A binder for this site must reconcile charge, hydrophobicity and exposed backbone within a small area. On the target, a tyrosine specific protein phosphatase domain-containing protein from Thermodesulfatator, an acidic helix with exposed leucines lies beside a strand whose backbone offers hydrogen bonds. Covering the nonpolar patches risks stripping water from neighbouring polar groups without replacing it. All structures and outcomes here are computed, and no binding has been measured.

Target sequence: MIKIFVHPHRIAIGELGHFRTKEELICWLAAYKDKLPSASEIIKPKFYLFLNFDDVRSEQEAINFGLTPFDELMAELAAETLLEALRAGCQKFIFSCDAGVSRSAGMAEGFGLFLQKLGKPFQMVSSRQTSPNLLVKEKLFESLKKLYFGVAT

Starting minibinder, 86 residues: MLEPLLKDAAESFISYLQSKGIVDGFDDEQLAAFIERLAEEQGVRLRLNEGFSQDPENREGLRKIYRFVRNNPDLARRMAAEVKAA

The predicted pose of the binder on its target:
């Protein structure tokens, strides 16, 4: 059964240390508010992606505050990474952001909706009470569907 | 400097290239050179100024570059190897 984990970055990194049995396939998507960490400073699983975007709830909010939204490019990057992990038989998916409340939960719920559409059972575990970013959730769900079912733009 | 600005502006795409193993062992200058080569190949002009990540033309340009890499993985790897050898 697929397990989806939602954490702040520090807890996700700690869990990666526990799950790092060399043989286990893990997929980790992390949303950072500011600069991404150096690739050499963090132990990474076979499937990973670090994304730099702000916790905005709409494109208009991003424009109003000069912030970076989760856009079509990021959604496509994330969707491809998740689908590759699924095809490889990955059973553990870790989503993290700075607080572990909104951006990571939005990505996790977008993926969860996609798994529901495929009829794949999953379990979701959060280290904090979440308030998922709905912009992130919707964009990731739509990109997963487009990439998986081959719907043209 | 142009190379540091480009790297910071395209961090998510660079993370993707790293996760695919396309740019293994690249330093910052090589990463910038590869992205410039991809932009040139796709006829994309990336505007390296304040607000890069909020600029719709830069976001669409990076998306076009990403789709080229996704659809042409062997060619993208050969182009990366050429940049690394330079």
């Amino acid at each position: 059964m697929i397990k989806i984990f939602v954490h702040p970055h520090r807890i996700a990194i700690g869990e990666l240390g526990h799950f790092r049995t060399k043989e286990e396939l893990i997929c980790w998507l992390a949303a950072y508010k500011d600069k991404l960490p150096s690739a050499s400073e963090i132990i990474k699983p076979k499937f990973y992606l670090f994304l730099n975007f702000d916790d905005v709830r709409s494109e208009q909010e991003a424009i109003n505050f000069g912030l970076t939204p989760f856009d079509e490019l990021m959604a496509e990057l994330a969707a491809e990474t998740l689908l590759e992990a699924l095809r490889a038989g990955c059973q553990k998916f870790i989503f993290s952001c700075d607080a572990g409340v909104s951006r990571s939960a939005g990505m996790a719920e977008g993926f969860g909706l996609f798994l529901q559409k495929l009829g794949k059972p999953f379990q979701m575990v959060s280290s904090r009470q979440t308030s998922p970013n709905l912009l992130v959730k919707e964009k990731l769900f739509e990109s997963l569907k487009k990439l998986y079912f081959g719907v043209a733009t | 400097m142009l190379e540091p600005l480009l790297k910071d502006a395209a961090e998510s795409f660079i993370s993707y290239l790293q996760s695919k193993g396309i740019v293994d062992g690249f330093d910052d200058e090589q990463l910038a050179a590869f992205i410039e080569r991809l932009a040139e190949e796709q006829g994309v002009r990336l505007r390296l100024n304040e607000g890069f990540s909020q600029d719709p033309e830069n976001r669409e340009g990076l998306r076009k570059i990403y789709r080229f890499v996704r659809n042409n993985p062997d060619l993208a790897r050969r182009m990366a190897a050429e940049v690394k050898a330079a």

The binder's helix 1 runs along the target strand, and its helix 3 faces the acidic helix. Each trial mutates the incumbent, the best design so far and initially the starting sequence, and is compared with it.

## Trial 1: R59Y and L62A

In helix 3, R59 forms salt bridges with target E59 and D71, while L62 rests on target L73. The double mutant scores far below the incumbent. Y59 lies against target D71 and E72 and finds backbone hydrogen bonds, but cannot pair charges, and A62 scarcely reaches L73. Either loss could be responsible.

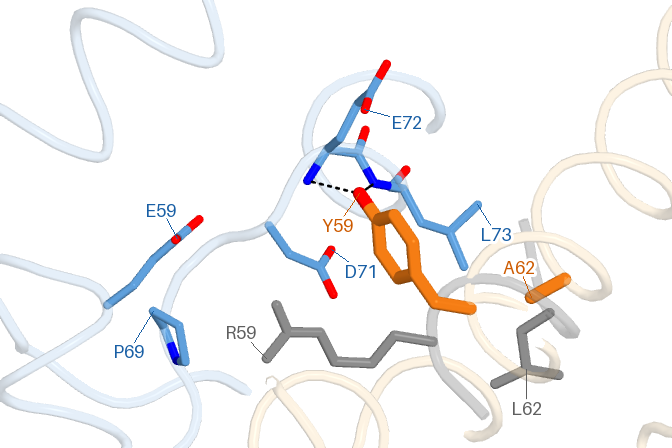
R59Y and L62A near target E59, D71, E72 and L73, with old side chains gray, new ones orange and target residues blue. These views use one predicted model apiece and draw its polar contacts as dashes; the description keeps to bonds found in a majority of the models.

## Trial 2: R63H and R70Y

Both helix 3 arginines pair with target E76; R63 also covers target E72 and L73, and R70 touches E80. Replacing them is predicted to be damaging. H63 hydrogen-bonds to E76 and Y70 still meets E80, but both salt bridges disappear, suggesting that this acidic patch prefers some positive charge opposite it.

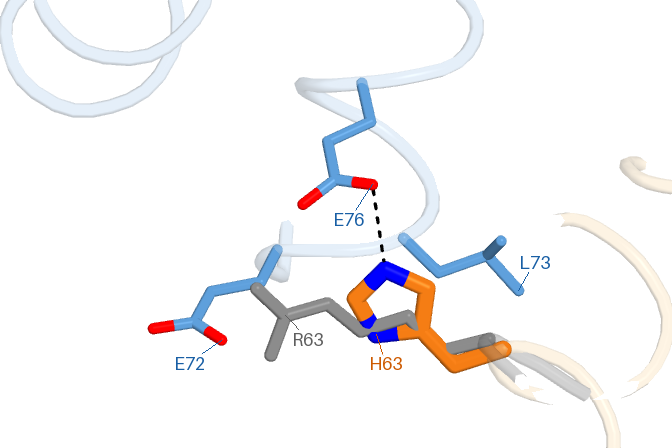
R63H beside target E72, L73 and E76.

## Trial 3: E11W and Y16R

In helix 1, E11 contacts target K35, L36 and N52, while Y16 lies on target L77 and hydrogen-bonds to E80. The pair scores below the incumbent. W11 spreads over the strand and nearby residues but forfeits the glutamate's hydrogen bonds, and R16 pairs with target E80 and E84. The richer contacts leave the decline unexplained, although placing a charge against leucines may carry a cost.

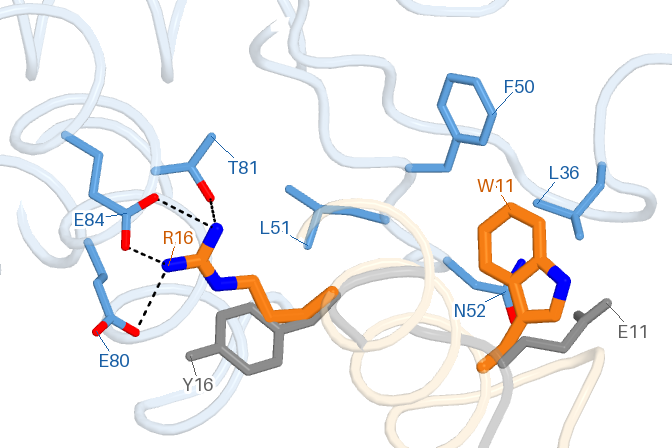
E11W and Y16R among target L36, F50, N52, E80 and E84.

## Trial 4: F13V and L62M

F13 in helix 1 only grazes target L77, and L62 sits against target L73. Together the mutations are predicted to be severely damaging. V13 now meets L73, whereas M62 largely loses it. Both replacements are hydrophobic, so side-chain shape probably matters, though their effects cannot be separated.

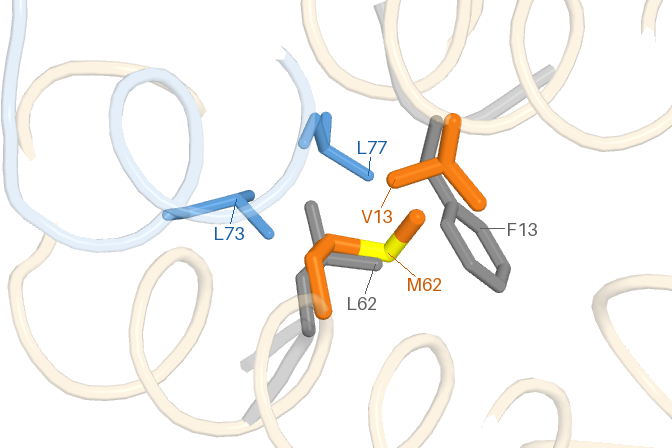
F13V and L62M with target L73 and L77.

## Trial 5: S15D

Binder S15 lies against target F50 and hydrogen-bonds to its backbone. Aspartate here scores below the incumbent. D15 gains a hydrogen bond to target Y32 but gives up the backbone bond. A likely reason is that a serine hydroxyl can both donate and accept at a strand edge, whereas a carboxylate only accepts and is costly to bury.

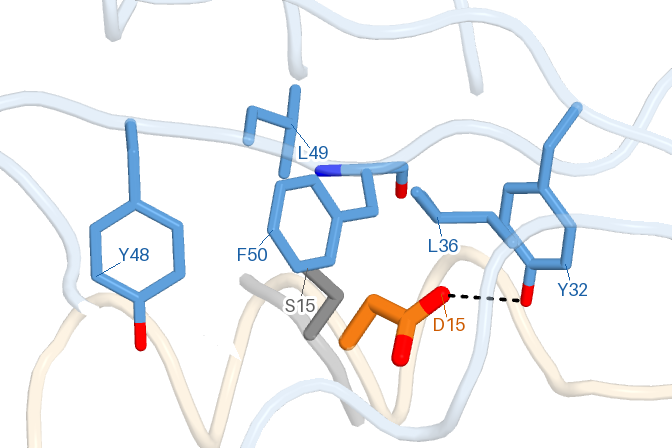
S15D near target Y32, Y48 and F50.

## Trial 6: L62R

Binder L62, the neighbour of target L73, is now mutated alone. The predicted damage is large. R62 makes little contact with L73, and binder R59 no longer rests on target D71. Despite the surrounding acids, this position appears to need nonpolar packing, which alanine and methionine also failed to maintain.

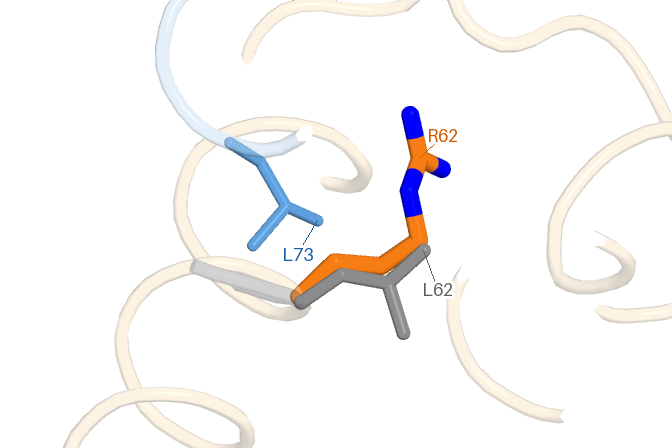
L62R opposite target L73.

## Trial 7: K20R and Y66V

K20 in helix 1 pairs with target E80 and E84. Y66 in helix 3 spans target L73, E76, L77 and E80, hydrogen-bonding to the last. This variant falls below the incumbent in score. R20 preserves the salt bridges, while V66 reaches only the leucines. The lost reach of tyrosine is the more obvious explanation, but it is not isolated.

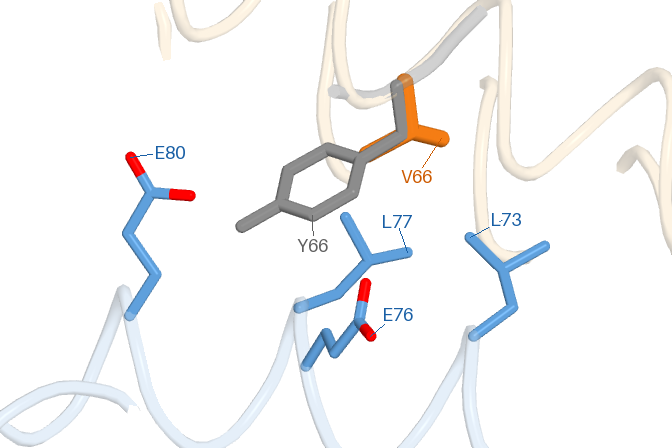
Y66V facing target L73, E76, L77 and E80.

## Trial 8: A9H

A9, in helix 1, has no persistent contact with the target. Histidine is predicted to be advantageous, and the mutant becomes the incumbent. H9 hydrogen-bonds to target D71 and packs against D71, L73 and M74. Its polar ring seems well matched to a vacant spot where an acid borders hydrophobic side chains.

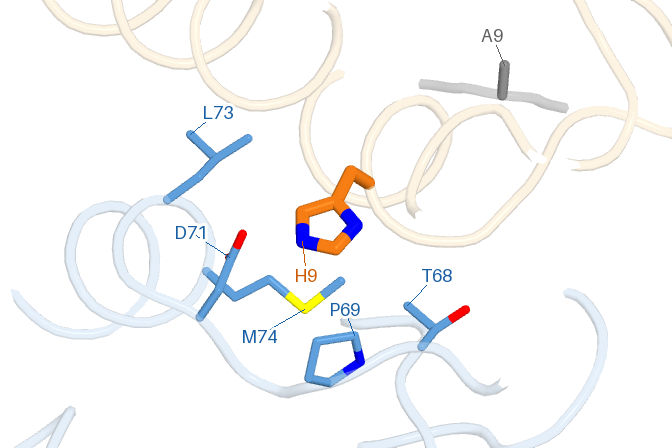
A9H near target D71, L73 and M74, with the old binder laid onto the new pose.

## Trial 9: Y16W and S53D

Binder Y16 contacts target L77 and E80, and loop residue S53 just brushes target T68. The combination scores above the incumbent, and both mutations are carried forward. W16 retains a hydrogen bond to E80 and extends onto target L49, while D53 remains marginal. Elsewhere, binder Y66 loses its bond to E80 and R70 gains contact with target L147. The larger ring, bridging strand and helix, plausibly helps, although a contribution from D53 cannot be excluded.

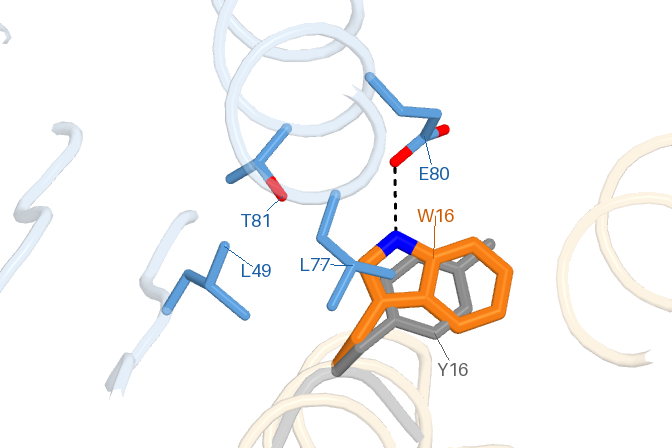
Y16W among target L49, L77, E80 and T81.

## Trial 10: D8G

D8 in helix 1 touches target N52 and hydrogen-bonds to T68, but sits near the like charge of target D54. Glycine is predicted to be tolerated, with about the same score, and is not adopted. G8 hardly contacts the target, while binder H9, E11 and D53 gain hydrogen bonds. These bonds and the relief of repulsion may offset the lost contacts.

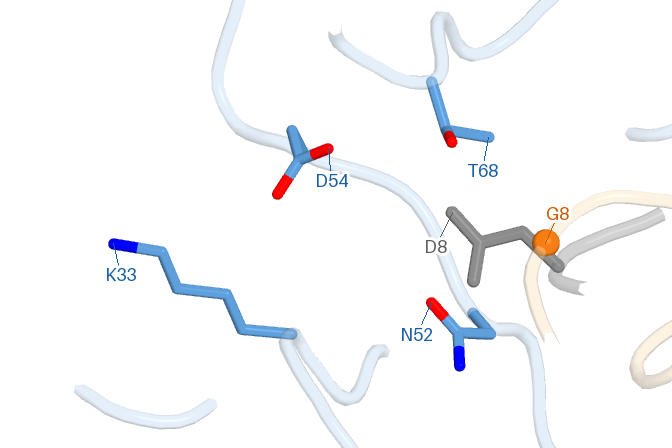
D8G near target K33, N52, D54 and T68.

## Trial 11: S19W and R59W

S19 in helix 1 hydrogen-bonds to the backbone of target Y48, and binder R59 pairs with target E59 and D71. With both tryptophans, the design scores below the incumbent. W19 covers target F47, Y48, T81 and E84, and W59 lies on E59, P69 and D71. The added bulk apparently fails to repay the lost backbone bond and salt bridges.

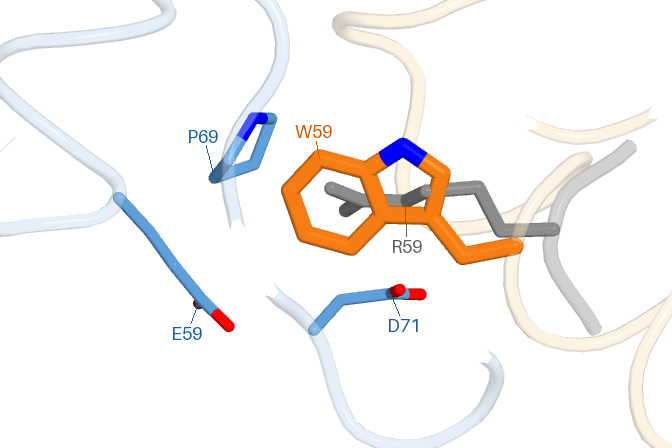
R59W beside target E59, P69 and D71.

## Trial 12: R63N and R67K

These helix 3 arginines share target E76 as a salt-bridge partner; R63 also lies on target E72 and L73, and R67 reaches T153. The substitutions are predicted to be damaging. Neither N63 nor K67 keeps appreciable contact, even though lysine remains positive. Leaving E76 without either partner is a likely cause.

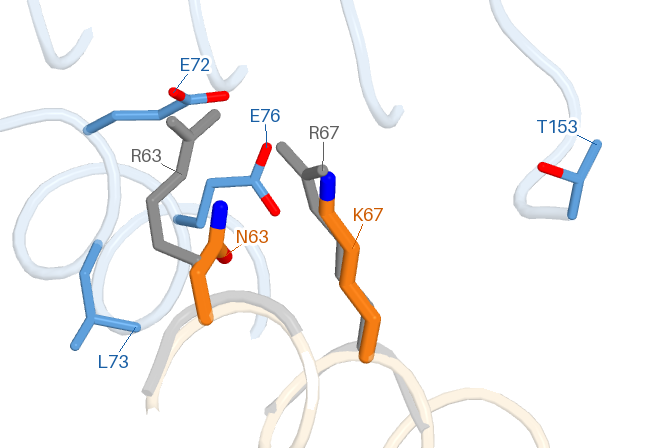
R63N and R67K with target E72, L73, E76 and T153.

## Trial 13: F13A

Binder F13 has only a glancing contact with target L77. The alanine mutant scores far below the incumbent. A13 is similarly peripheral, and binder D8 loses its contacts, which hardly explains such a drop given that D8G is tolerated. The phenyl ring may instead support the binder's own helix packing, an inference consistent with the F13V trial.

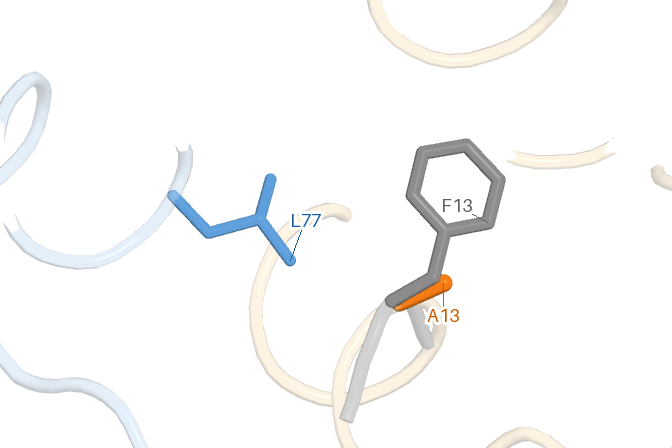
F13A near target L77.

## Trial 14: H9Y and L62Y

Binder H9 hydrogen-bonds to target D71 and covers L73 and M74, while binder L62 also touches L73. Introducing the tyrosines is predicted to be damaging. Both preserve these contacts, and Y9 adds target T68, but binder Y66 loses L73. Crowding around that leucine is possible, though the contacts give no firm explanation.

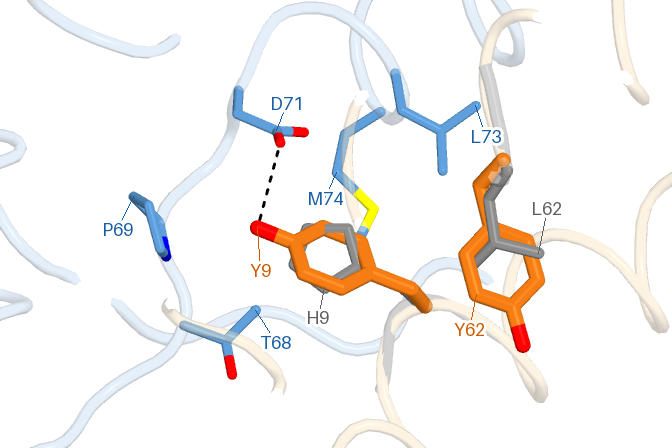
H9Y and L62Y around target T68, D71, L73 and M74.

## Trial 15: K20M and R59Q

Binder K20 forms salt bridges with target E80 and E84, as R59 does with target E59 and D71. Neutralizing both puts the score far below the incumbent's. Neither M20 nor Q59 holds a lasting contact, and binder W16 loses E80. Charge pairing at the two ends of the acidic surface probably matters, but each position's share is unknown.

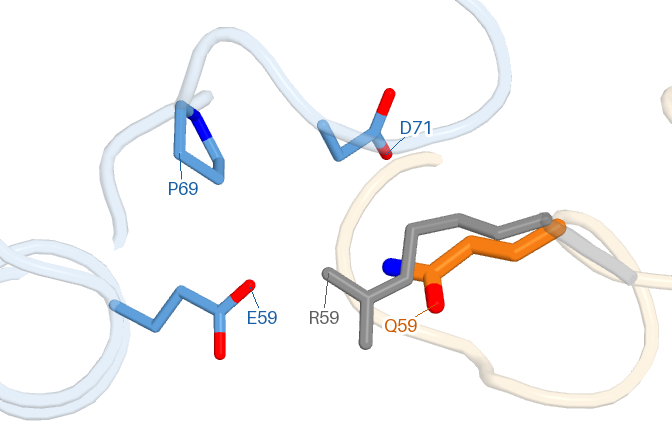
R59Q near target E59, P69 and D71.

## Trial 16: E11P and R70K

Binder E11 touches target L36 and hydrogen-bonds to N52, while binder R70 lies on target E80 and L147. The prediction for this pair is damaging. P11 keeps the packing without the hydrogen bond, and K70 retains only E80. Proline may also distort helix 1, which would fit the loss of contacts at nearby D8.

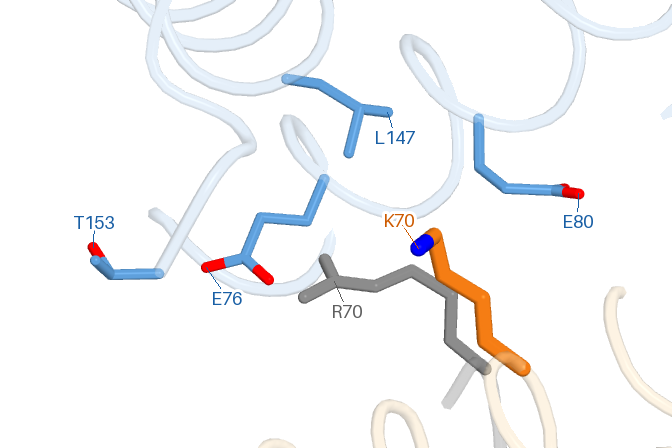
R70K with target E76, E80, L147 and T153.

## Trial 17: H9A and W16Y

Binder H9 engages target D71, L73 and M74, and W16 spans target L49, L77 and E80. Restoring the starting residues while keeping D53 gives a score below the incumbent's. A9 has no stable contact, and Y16 no longer reaches L49. The result supports the joint value of histidine and tryptophan without isolating the latter.

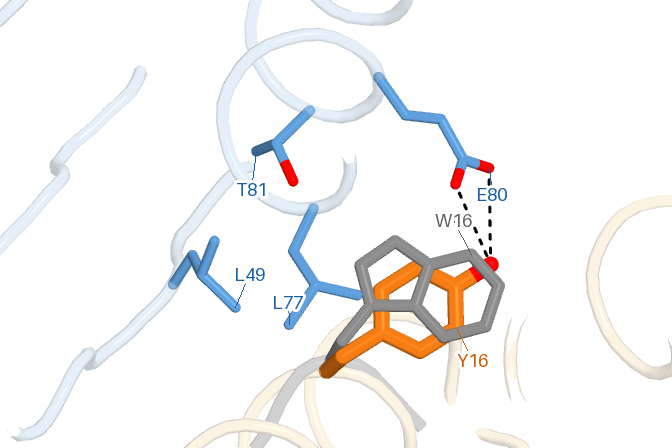
W16Y near target L49, L77, E80 and T81.

## Trial 18: R67N

Binder R67 pairs with target E76, touches T153 and hydrogen-bonds to its backbone. Asparagine is predicted to be damaging. N67 scarcely meets E76, and the contacts of binder R59 with target E59 and of R70 with L147 are also lost. As with lysine, failure to engage E76 may contribute.

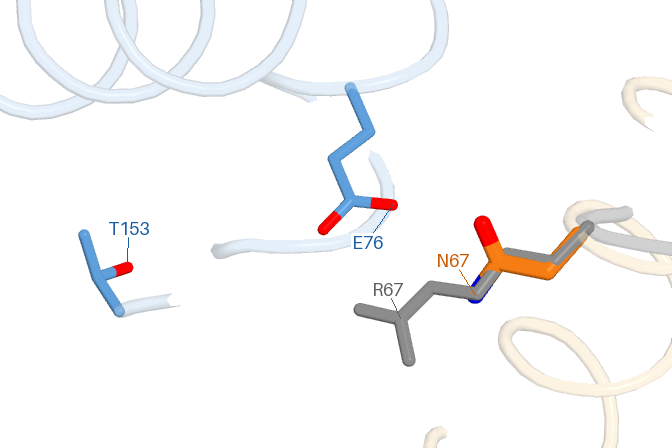
R67N opposite target E76 and T153.

## Trial 19: D28R and R67H

D28 in helix 2 has no regular target contact, whereas binder R67 engages target E76 and T153. This pair scores above the incumbent, and both mutations are kept. R28 remains out of contact. H67 hydrogen-bonds to E76 but loses T153, and several polar contacts elsewhere lapse, including the salt bridge from binder R59 to target E59. Contacts therefore do not explain the gain. Unlike lysine and asparagine, histidine keeps hold of E76, and D28R may act through overall charge or the binder's fold.

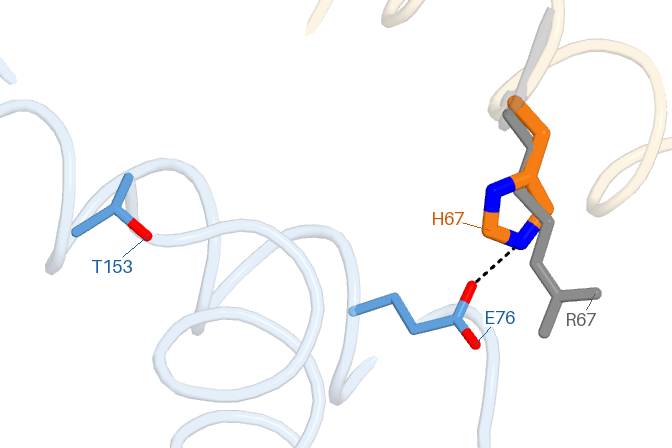
R67H beside target E76 and T153.

## The resulting design

The overall best design carries A9H, Y16W, D28R, S53D and R67H. It scores far above the starting sequence, and its interface is predicted with confidence.

Final sequence: MLEPLLKDHAESFISWLQSKGIVDGFDREQLAAFIERLAEEQGVRLRLNEGFDQDPENREGLRKIYHFVRNNPDLARRMAAEVKAA

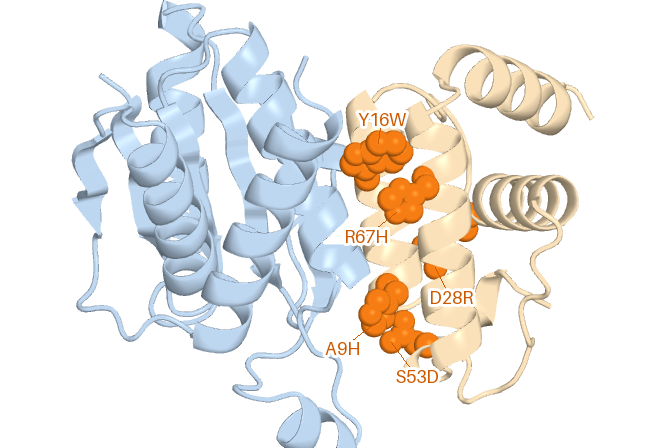
The whole final complex, with the target pale blue, the binder pale orange and side chains that differ from the start as orange spheres.

## What the target favors

Along the target strand, the predictions favor small hydroxyl side chains. Binder S12, S15 and S19 hydrogen-bond to the backbone of target N52, F50 and Y48, although only S15 was tested alone. Where acids adjoin hydrophobic patches, the favored residues are rings that also form hydrogen bonds. Binder H9, the only individually demonstrated gain, serves target D71, L73 and M74, and W16 serves target L49, L77 and E80. Binder Y66 covers the helix's exposed leucines.

The acidic surface is predicted to suit well-placed positive residues, chiefly binder K20 against target E80 and E84 and R63 against E76, with R70 lying on E80. Every variant replacing binder R59 scores lower, but each has a second mutation, and R59 is not prominent in the final interface. Position 67 appears to need a partner for E76, for which a hydrogen bond can suffice, while the side chain at position 8 seems dispensable.

The predictions favor retaining binder F13 and L62 despite their modest contact with the target. They disfavor charge at position 62, aspartate at position 15, stripping the basic residues that face the acidic surface, and adding bulk at the expense of backbone hydrogen bonds or salt bridges.